An aspartate set among the leucines of a β-strand marks the site that this antibody Fv covers on its target, a bacterial toxin. Every structure and binding outcome described here is computed rather than measured.

Toxin sequence: MKTIVWDNEKNLKLKAERGVSFEDVLFHIMRGDILDLLGHPGKKHKHQQLMVVRINDYAYLVPFVETENEILLKTIIPSRKATKNYLSEDE

Starting Fv: VH: QVQLQQSGPRLVRPSQTLSLTCAISGDSVTGDVLFWNWIRQSPSRGLEWLGYTRYTSEWVNDYAVSVKSRITVNPDTSRNQFTLQLNSVTPEDTALYYCARRRIGMSFDYWGQGTLVTVSS VL: QSALTQPASVSGSPGQSITISCTGTSSDVVYMQLLSWYQQHPDKAPKVLLYYVNKRPSGVSSRFSGSKSGNTASLTISGLQAEDQADYHCSSFASSSGFVFGGGTKLTVL

Predicted complex (target, then binder):
Amino acid sequence: MKTIVWDNEKNLKLKAERGVSFEDVLFHIMRGDILDLLGHPGKKHKHQQLMVVRINDYAYLVPFVETENEILLKTIIPSRKATKNYLSEDE
Amino acid sequence: QVQLQQSGPRLVRPSQTLSLTCAISGDSVTGDVLFWNWIRQSPSRGLEWLGYTRYTSEWVNDYAVSVKSRITVNPDTSRNQFTLQLNSVTPEDTALYYCARRRIGMSFDYWGQGTLVTVSS
Amino acid sequence: QSALTQPASVSGSPGQSITISCTGTSSDVVYMQLLSWYQQHPDKAPKVLLYYVNKRPSGVSSRFSGSKSGNTASLTISGLQAEDQADYHCSSFASSSGFVFGGGTKLTVL
């Protein structure tokens, strides 16, 4: 896994306002709680990829940008739709 | 039941555009949890994912780096199908081409019957 | 240069268990928790056996099971049957390559 990094100021805001942090995301990435990757690391323009991460039986969308040596996490978005789509019983 | 039916030419000359169509029955190309993919298979490279199209609030595409400069995957909602266009083909593009569905968070669960495309003079 | 490496062939006798490995290379990050396995009989499209390493879709026999350890995933087929003779492919997402497949393993039932 490439080095995972983030903006410390954004992380403090996420902790204060949402009760979730990039450390939580990193912990769950390392536990294998990645549910999906949406999009491809592209060279053609600045589209972010989305990592779908399970934290405490809820799904979060974690936009990120991948460079040669790093994965930069941009934010953490709780998603009711993703929770329904990924964590409902598989039919 | 979901079925994917492929169609398109089996012989394409070098430098031309390879075009294939995948018609969908039992499902919708606009299903917002679905990805509509093209995958090819050859003796030298095995199975190779090429790209997909997907509808959420808009159409989103993603393509394999190896073909990104030459590939387009287009939906056709009126006919409930999607197409592959691969430009500037060479004999290395000779392969058995499959369309395939992927449901969000899952694997490729429905595949077309395959179309063998030969690129030669 | 596949990001996923499989043995070219394996063999077993009816009733035995066999295991097919799939290993991510160190040159590209492969998300092993997203690994799937496919069975392919001659002249047929691949059929998914497992996703998320060890989950079976409806209709897939419990004789097929999966596991992973580190950067290697394993498909185990117990109670080997003649109809299990086929090619087996692993697949996952690789960070710089998108979806990738292993080179495939030909299973021969003796």
């Amino acid at each position: 896994m490439k080095t995972i990094v983030w903006d410390n100021e954004k992380n403090l805001k996420l902790k204060a306002e949402r009760g979730v942090s990039f450390e939580d995301v990193l912990f769950h990435i390392m536990r294998g709680d990645i549910l999906d990757l949406l999009g491809h690391p592209g060279k053609k323009h600045k589209h972010q990829q989305l990592m779908v991460v399970r934290i405490n039986d809820y799904a979060y969308l974690v936009p990120f940008v991948e460079t040669e040596n790093e994965i930069l996490l941009k934010t953490i978005i709780p998603s009711r739709k993703a929770t329904k789509n990924y964590l409902s019983e598989d039919e | 039941q979901v079925q994917l039916q492929q169609s398109g030419p089996r012989l394409v000359r070098p430098s031309q555009t390879l075009s294939l169509t995948c018609a969908i029955s039992g499902d919708s190309v606009t299903g917002d949890v679905l990805f509509w993919n093209w995958i090819r298979q050859s003796p030298s490279r095995g199975l190779e994912w090429l790209g997909y199209t997907r509808y959420t609030s808009e159409w989103v595409n993603d393509y394999a780096v190896s073909v990104k400069s030459r590939i387009t995957v287009n939906p056709d909602t009126s006919r409930n199908q999607f197409t592959l266009q691969l430009n500037s083909v060479t004999p290395e593009d000779t392969a058995l081409y499959y369309c395939a569905r992927r449901r969000i968070g899952m694997s490729f669960d429905y595949w077309g019957q395959g179309t063998l495309v030969t690129v030669s003079s | 240069q596949s990001a996923l490496t499989q043995p070219a062939s394996v063999s077993g006798s009816p009733g035995q268990s066999i295991t097919i490995s799939c290993t991510g290379t160190s040159s590209d990050v492969v998300y092993m928790q997203l690994l799937s396995w496919y069975q392919q009989h001659p002249d047929k499209a691949p059929k998914v056996l497992l996703y998320y390493v060890n989950k079976r879709p409806s209709g897939v026999s419990s004789r097929f099971s999966g596991s992973k350890s580190g950067n290697t995933a394993s498909l185990t087929i117990s109670g080997l049957q003649a109809e299990d003779q086929a090619d087996y492919h692993c697949s996952s997402f690789a960070s710089s390559s998108g979806f990738v497949f292993g080179g495939g393993t030909k299973l021969t039932v003796l």

Numbering runs sequentially along each chain, and antibody residues are marked VH or VL. At the start, VH Arg102 and VH Asp32 form salt bridges with toxin Asp36 and Lys81, respectively, while the VL loops cover toxin Ile34, Leu35 and Leu37. Each variant is built from the current lead, the best design so far, and compared with it.

## VH 105 and VL 33

Say we engineer VH G105V and VL Q33I into the binder: gain, loss or no real change? A large predicted loss. In the current lead, the VH Gly105 backbone hydrogen-bonds to toxin Asp36, and VL Gln33 rests against toxin Gly32 and Ile34. The variant cannot be placed reliably. Valine may crowd CDR-H3, but either mutation could be responsible.

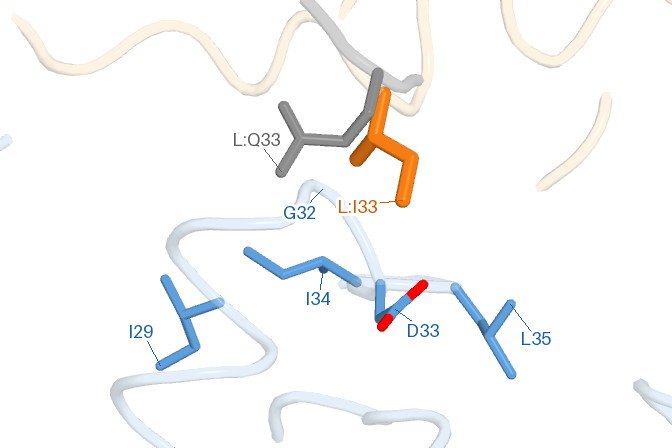
VL Q33I overlaid on the earlier pose near toxin Gly32 and Ile34, with the old side chain gray, the new one orange and toxin residues blue. In every panel, a dashed line is a polar contact in that particular model; the text follows the consensus of the predictions, so the two can differ.

## VH 33 and 102

Is binding preserved, improved or reduced following VH V33L and VH R102V? Sharply reduced, in the prediction. VH Val33 only grazes toxin Asn85, whereas VH Arg102 pairs with toxin Asp36. Losing that charge is the likelier cause, though no dependable pose remains to inspect.

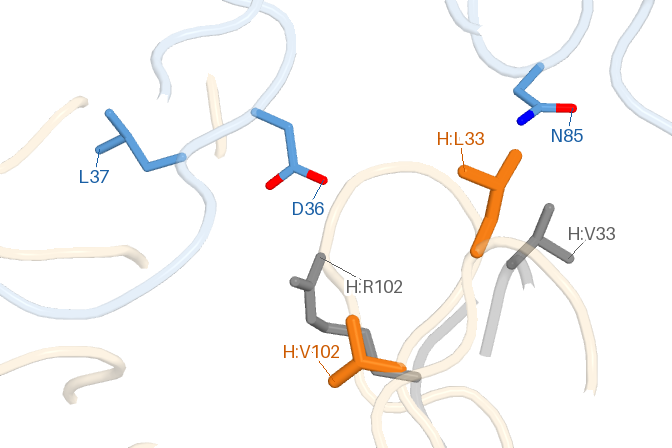
VH V33L and R102V overlaid on the earlier pose, with toxin Asp36 and Asn85.

## VL 31

What does VL Y31E do to affinity? It greatly reduces predicted affinity. The tyrosine in CDR-L1 lies against toxin Ile34 and Leu37, and the glutamate variant has no convincing placement. A charged group probably suits this greasy patch poorly.

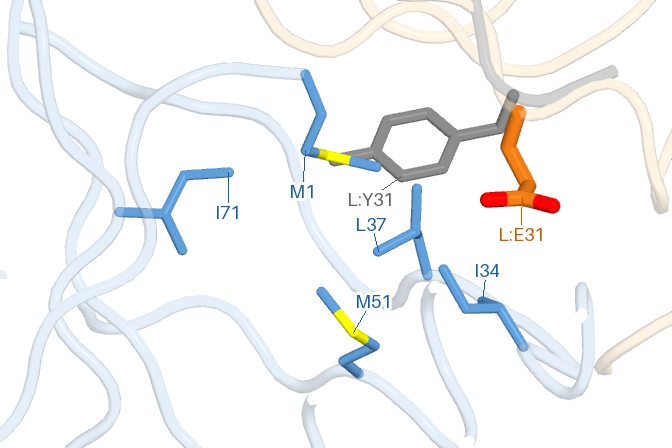
VL Y31E superimposed on the earlier pose beside toxin Ile34 and Leu37.

## VH 102

Gain, loss or no change from VH R102G? A large computed loss. Glycine removes the CDR-H3 side chain that pairs with toxin Asp36, and the binding geometry becomes uncertain. Replacing this arginine is damaging by itself, perhaps through added loop flexibility as well as lost charge.

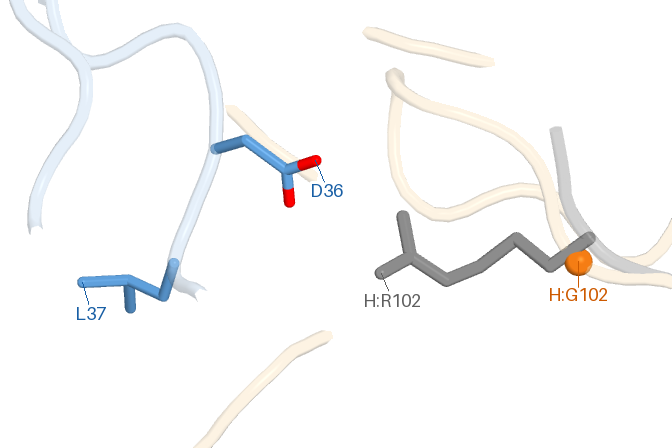
VH R102G laid over the earlier pose near toxin Asp36 and Leu37.

## VL 95

Does VL S95G make this a better binder? No, it is predicted to be much worse. The CDR-L3 serine hydrogen-bonds to toxin Glu66, while glycine yields no reliable complex. The missing hydroxyl or a looser loop could explain it.

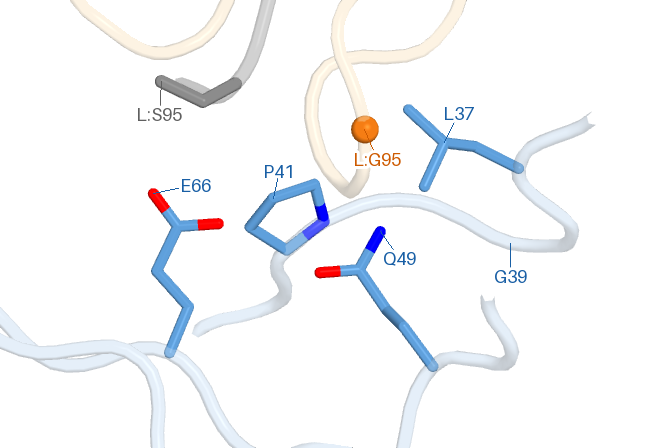
VL S95G overlaid on the earlier pose, with toxin Gln49 and Glu66.

## VH 104 and 105, VL 95

Say we introduce VH I104V, VH G105V and VL S95P: gain, loss or no real change? A heavy predicted loss. The original residues meet toxin Tyr86, Asp36 and Glu66, respectively, and the new contacts cannot be assigned. Removing glycine and adding proline may both distort the loops, but their effects are not separated.

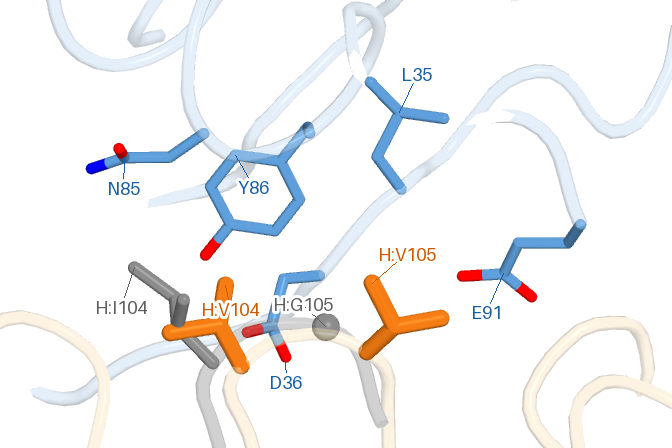
VH G105V and I104V near toxin Asp36 and Tyr86.

## VL 93

Is binding preserved, improved or reduced following VL F93Y? Improved, according to the model. The CDR-L3 ring stays against toxin Leu37 and gains a hydrogen bond to toxin Gln49. The added hydroxyl apparently reaches a polar partner without sacrificing packing. This variant becomes the current lead.

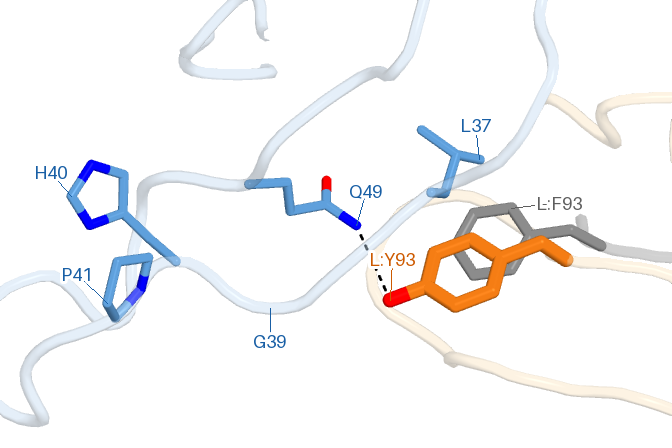
VL F93Y with toxin Leu37 and Gln49.

## VH 33 and 35, VL 95

What do VH V33G, VH F35L and VL S95T do to affinity? They leave predicted affinity about the same. VH Gly33 skims toxin Asn85 as valine does, and VH Leu35 loses most of phenylalanine's contact with toxin Leu38. VL Thr95 rests against toxin Glu66 without serine's hydrogen bond, suggesting that this particular bond is dispensable. The mutations are not kept.

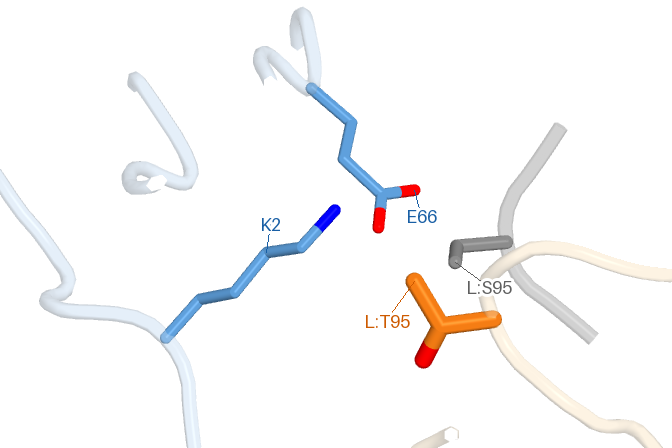
VL S95T beside toxin Lys2 and Glu66.

## VH 32 and 104

Gain, loss or no change from VH D32P and VH I104Y? A steep modelled loss. Proline cannot reproduce the aspartate's salt bridge to toxin Lys81, and tyrosine may be too bulky where isoleucine meets toxin Tyr86. Without a trustworthy pose, both explanations are tentative.

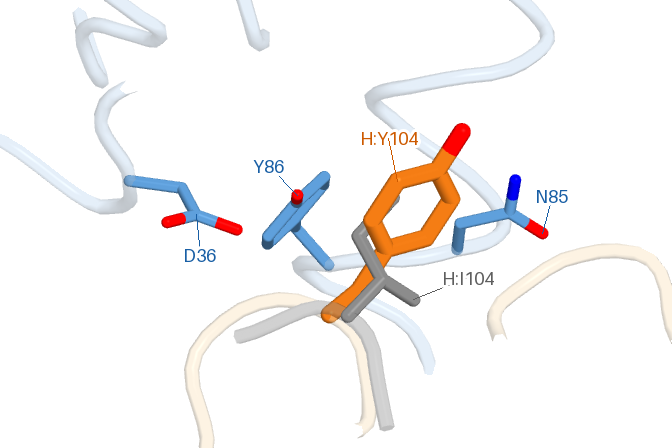
VH I104Y near toxin Asn85 and Tyr86.

## VH 35 and VL 52

Do VH F35R and VL Y52M make this a better binder? Yes, a far better one by prediction. In CDR-H1, phenylalanine's packing against toxin Leu38 gives way to an arginine that pairs with toxin Asp36 and hydrogen-bonds to the neighbouring Leu37 backbone. VL Met52 still touches toxin Leu35 but loses tyrosine's hydrogen bond to its backbone.

Extra positive charge at the aspartate plausibly drives the gain, although the mutations are not tested apart and contacts also shift elsewhere. Both enter the current lead.

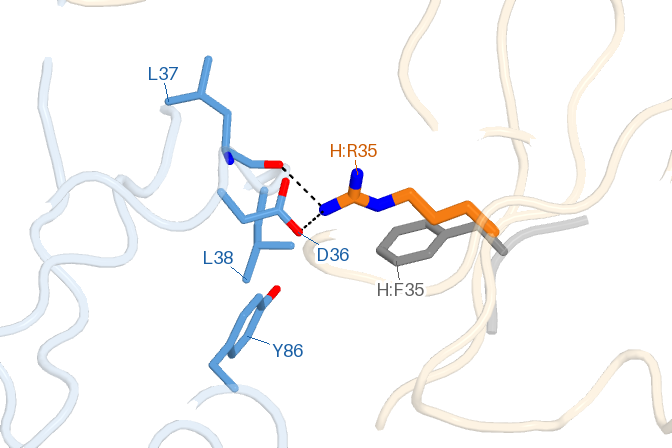
VH F35R with toxin Asp36, Leu37 and Leu38.

## VH 104 and VL 31

Say we make VH I104V and VL Y31N: gain, loss or no real change? A large loss is expected. In the current lead, VH Ile104 contacts toxin Asn85 and Tyr86, while VL Tyr31 covers toxin Leu37 and hydrogen-bonds to toxin Glu66. The smaller replacements may leave gaps, but the model settles on no clear arrangement.

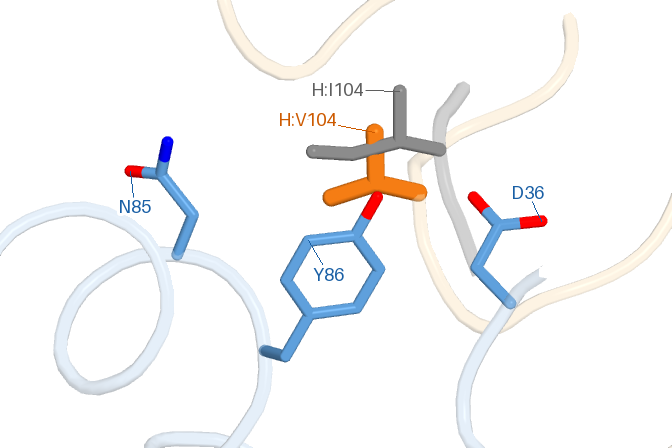
VH I104V beside toxin Asn85 and Tyr86.

## VL 95 again

Is binding preserved, improved or reduced following VL S95V? Predicted binding is greatly reduced. Here the serine hydrogen-bonds to toxin Lys2 and touches toxin Glu66. Valine instead nestles against toxin Gln49, Phe64 and Glu66, while VH Arg35 loses its salt bridge and hydrogen bond. Since similarly shaped threonine is tolerated in an earlier combination, the hydroxyl may help keep the Fv seated.

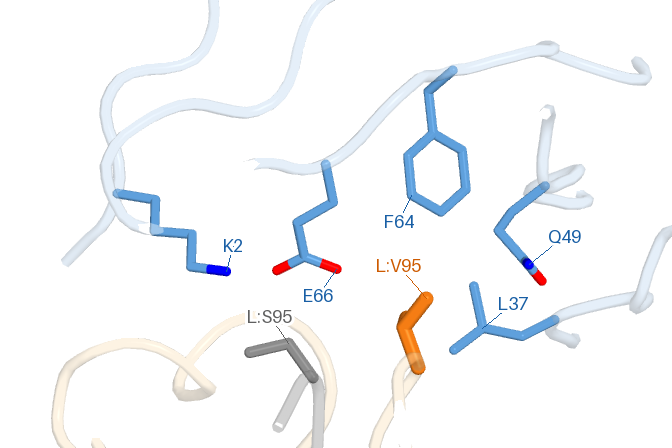
VL S95V among toxin Lys2, Gln49, Phe64 and Glu66.

## VL 29, 33 and 52

What do VL V29I, VL Q33N and VL M52Y do to affinity? They raise the computed affinity. VL Ile29 keeps valine's contact with toxin Met1. Where glutamine simply leans on toxin Gly32, the shorter VL Asn33 hydrogen-bonds to the backbone of toxin Gly32 and Ile34. VL Tyr52 restores the bond to the toxin Leu35 backbone. These backbone bonds probably help, though no mutation can take sole credit. All three pass into the current lead.

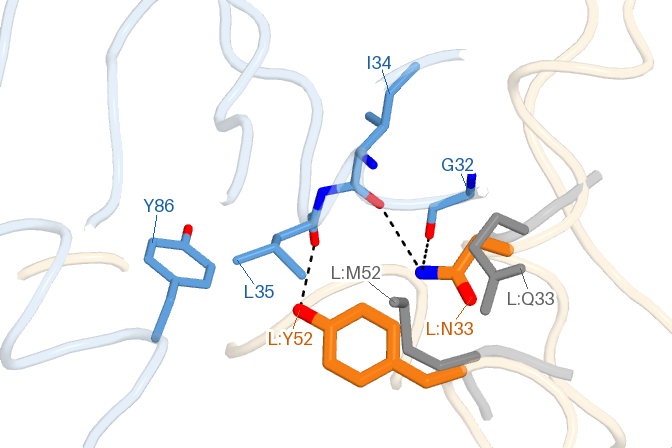
VL Q33N and M52Y with toxin Gly32, Ile34 and Leu35.

## VH 60

Gain, loss or no change from VH V60Q? Essentially no predicted change. The CDR-H2 valine sits against toxin Gly39, whereas glutamine just brushes toxin Pro41. This contact seems to matter little, and the current lead stays.

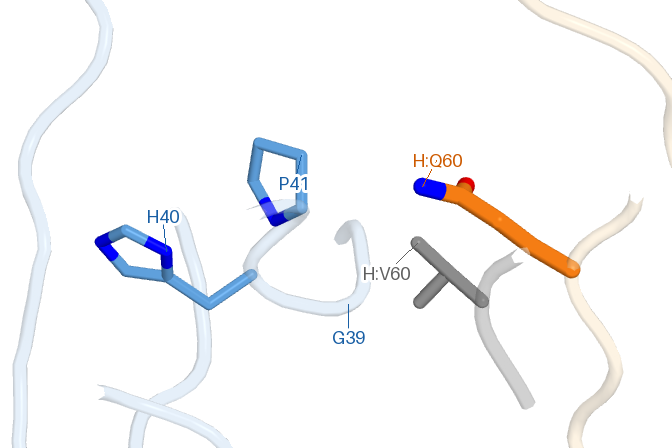
VH V60Q near toxin Gly39 and Pro41.

## VH 33 and 52

Do VH V33T and VH Y52R make this a better binder? No, it is modelled as much the same. Threonine retains valine's contact with toxin Asn85. Arginine replaces tyrosine's glancing contacts with a hydrogen bond to the toxin Leu37 backbone. The contacts do not explain why this brings no gain, and neither mutation is retained.

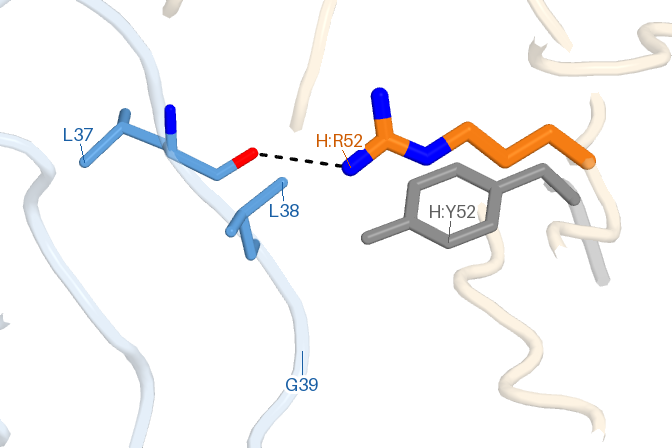
VH Y52R alongside toxin Leu37, Leu38 and Gly39.

## VL 52 and 95

Say we engineer in VL Y52F and VL S95Q: gain, loss or no real change? A large computed loss. Phenylalanine lacks the hydroxyl for bonding to the toxin Leu35 backbone, and glutamine may not fit serine's space by toxin Lys2 and Glu66. The pose is unresolved, but VL S95Q is the stronger suspect, since an earlier lead does well with methionine at VL 52.

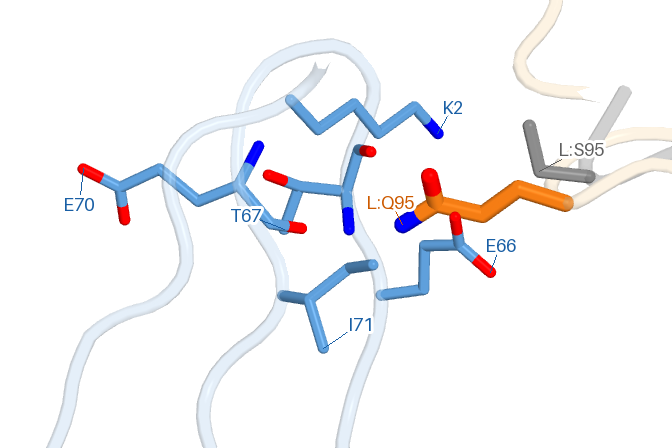
VL S95Q superimposed on the earlier pose near toxin Lys2 and Glu66.

## VH 32 and 35, VL 31

Is binding preserved, improved or reduced following VH D32E, VH R35F and VL Y31F? Strongly reduced, the model predicts. VH Glu32 keeps the salt bridge to toxin Lys81 but drops the hydrogen bond to toxin Asn85. VH Phe35 returns to toxin Leu38, giving up the pairing with toxin Asp36. VL Phe31 still covers toxin Ile34 and Leu37 but cannot bond to toxin Glu66. Any of these polar losses may contribute.

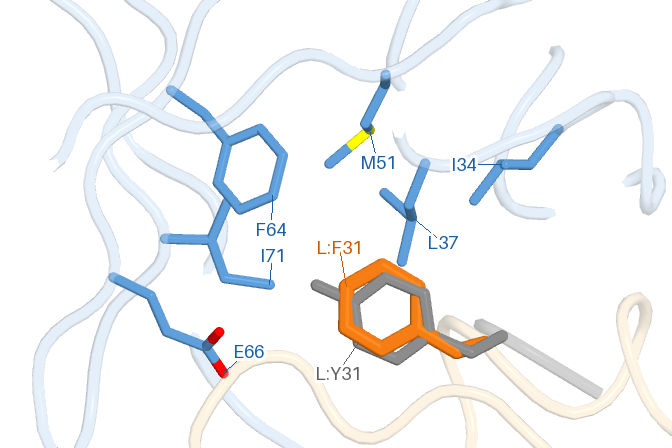
VL Y31F with toxin Ile34, Leu37, Glu66 and Ile71.

## VL 33

What does VL N33L do to affinity? It sharply lowers predicted affinity. Leucine lies against toxin Gly32 and Asp33 but loses asparagine's hydrogen bonds to the toxin backbone, and VL Tyr31 loses its packing against toxin Glu66. Leucine and asparagine are similar in shape, so the amide appears to be what counts. The current lead is unchanged.

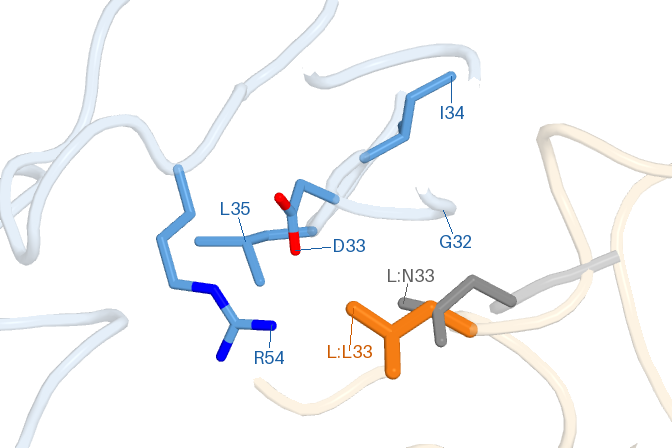
VL N33L beside toxin Gly32, Asp33 and Ile34.

## What the toxin asks of a binder

The best design overall carries VH F35R with VL V29I, Q33N and F93Y. It is predicted to bind far better than the start, with a confidently modelled interface.

Its sequence: VH: QVQLQQSGPRLVRPSQTLSLTCAISGDSVTGDVLRWNWIRQSPSRGLEWLGYTRYTSEWVNDYAVSVKSRITVNPDTSRNQFTLQLNSVTPEDTALYYCARRRIGMSFDYWGQGTLVTVSS VL: QSALTQPASVSGSPGQSITISCTGTSSDIVYMNLLSWYQQHPDKAPKVLLYYVNKRPSGVSSRFSGSKSGNTASLTISGLQAEDQADYHCSSYASSSGFVFGGGTKLTVL

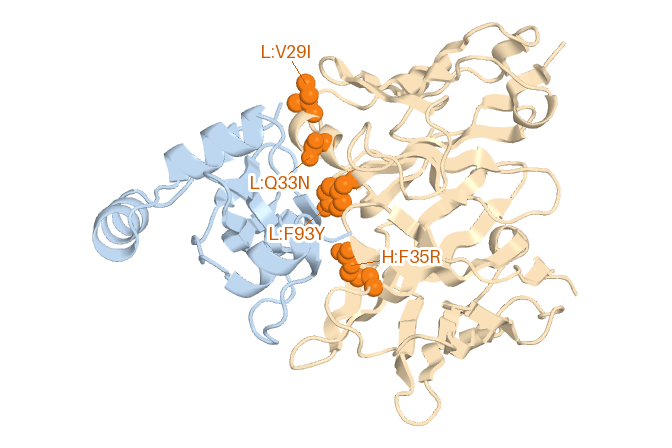
The whole final complex, with the toxin pale blue, the Fv pale orange and side chains that differ from the start as orange spheres.

The predictions favor positive charge around toxin Asp36, supplied by VH Arg102 and VH Arg35. Over the adjoining hydrophobic patch, they favor tyrosines that combine packing with hydrogen bonding: VL Tyr31 and VL Tyr93 both cover toxin Leu37 while reaching toxin Glu66 and Gln49, respectively. The exposed toxin backbone suits a short amide at VL 33 and, less certainly, tyrosine at VL 52. VL 95 does best with a small hydroxyl-bearing side chain.

VH Asp32, Ile104 and Gly105 look worth keeping, although that evidence comes only from combined mutations. VH 33, 52 and 60 appear more permissive. The predictions argue against removing the arginines at toxin Asp36, placing an acid at VL 31, or exchanging the small polar residues at VL 33 and 95 for hydrophobic ones.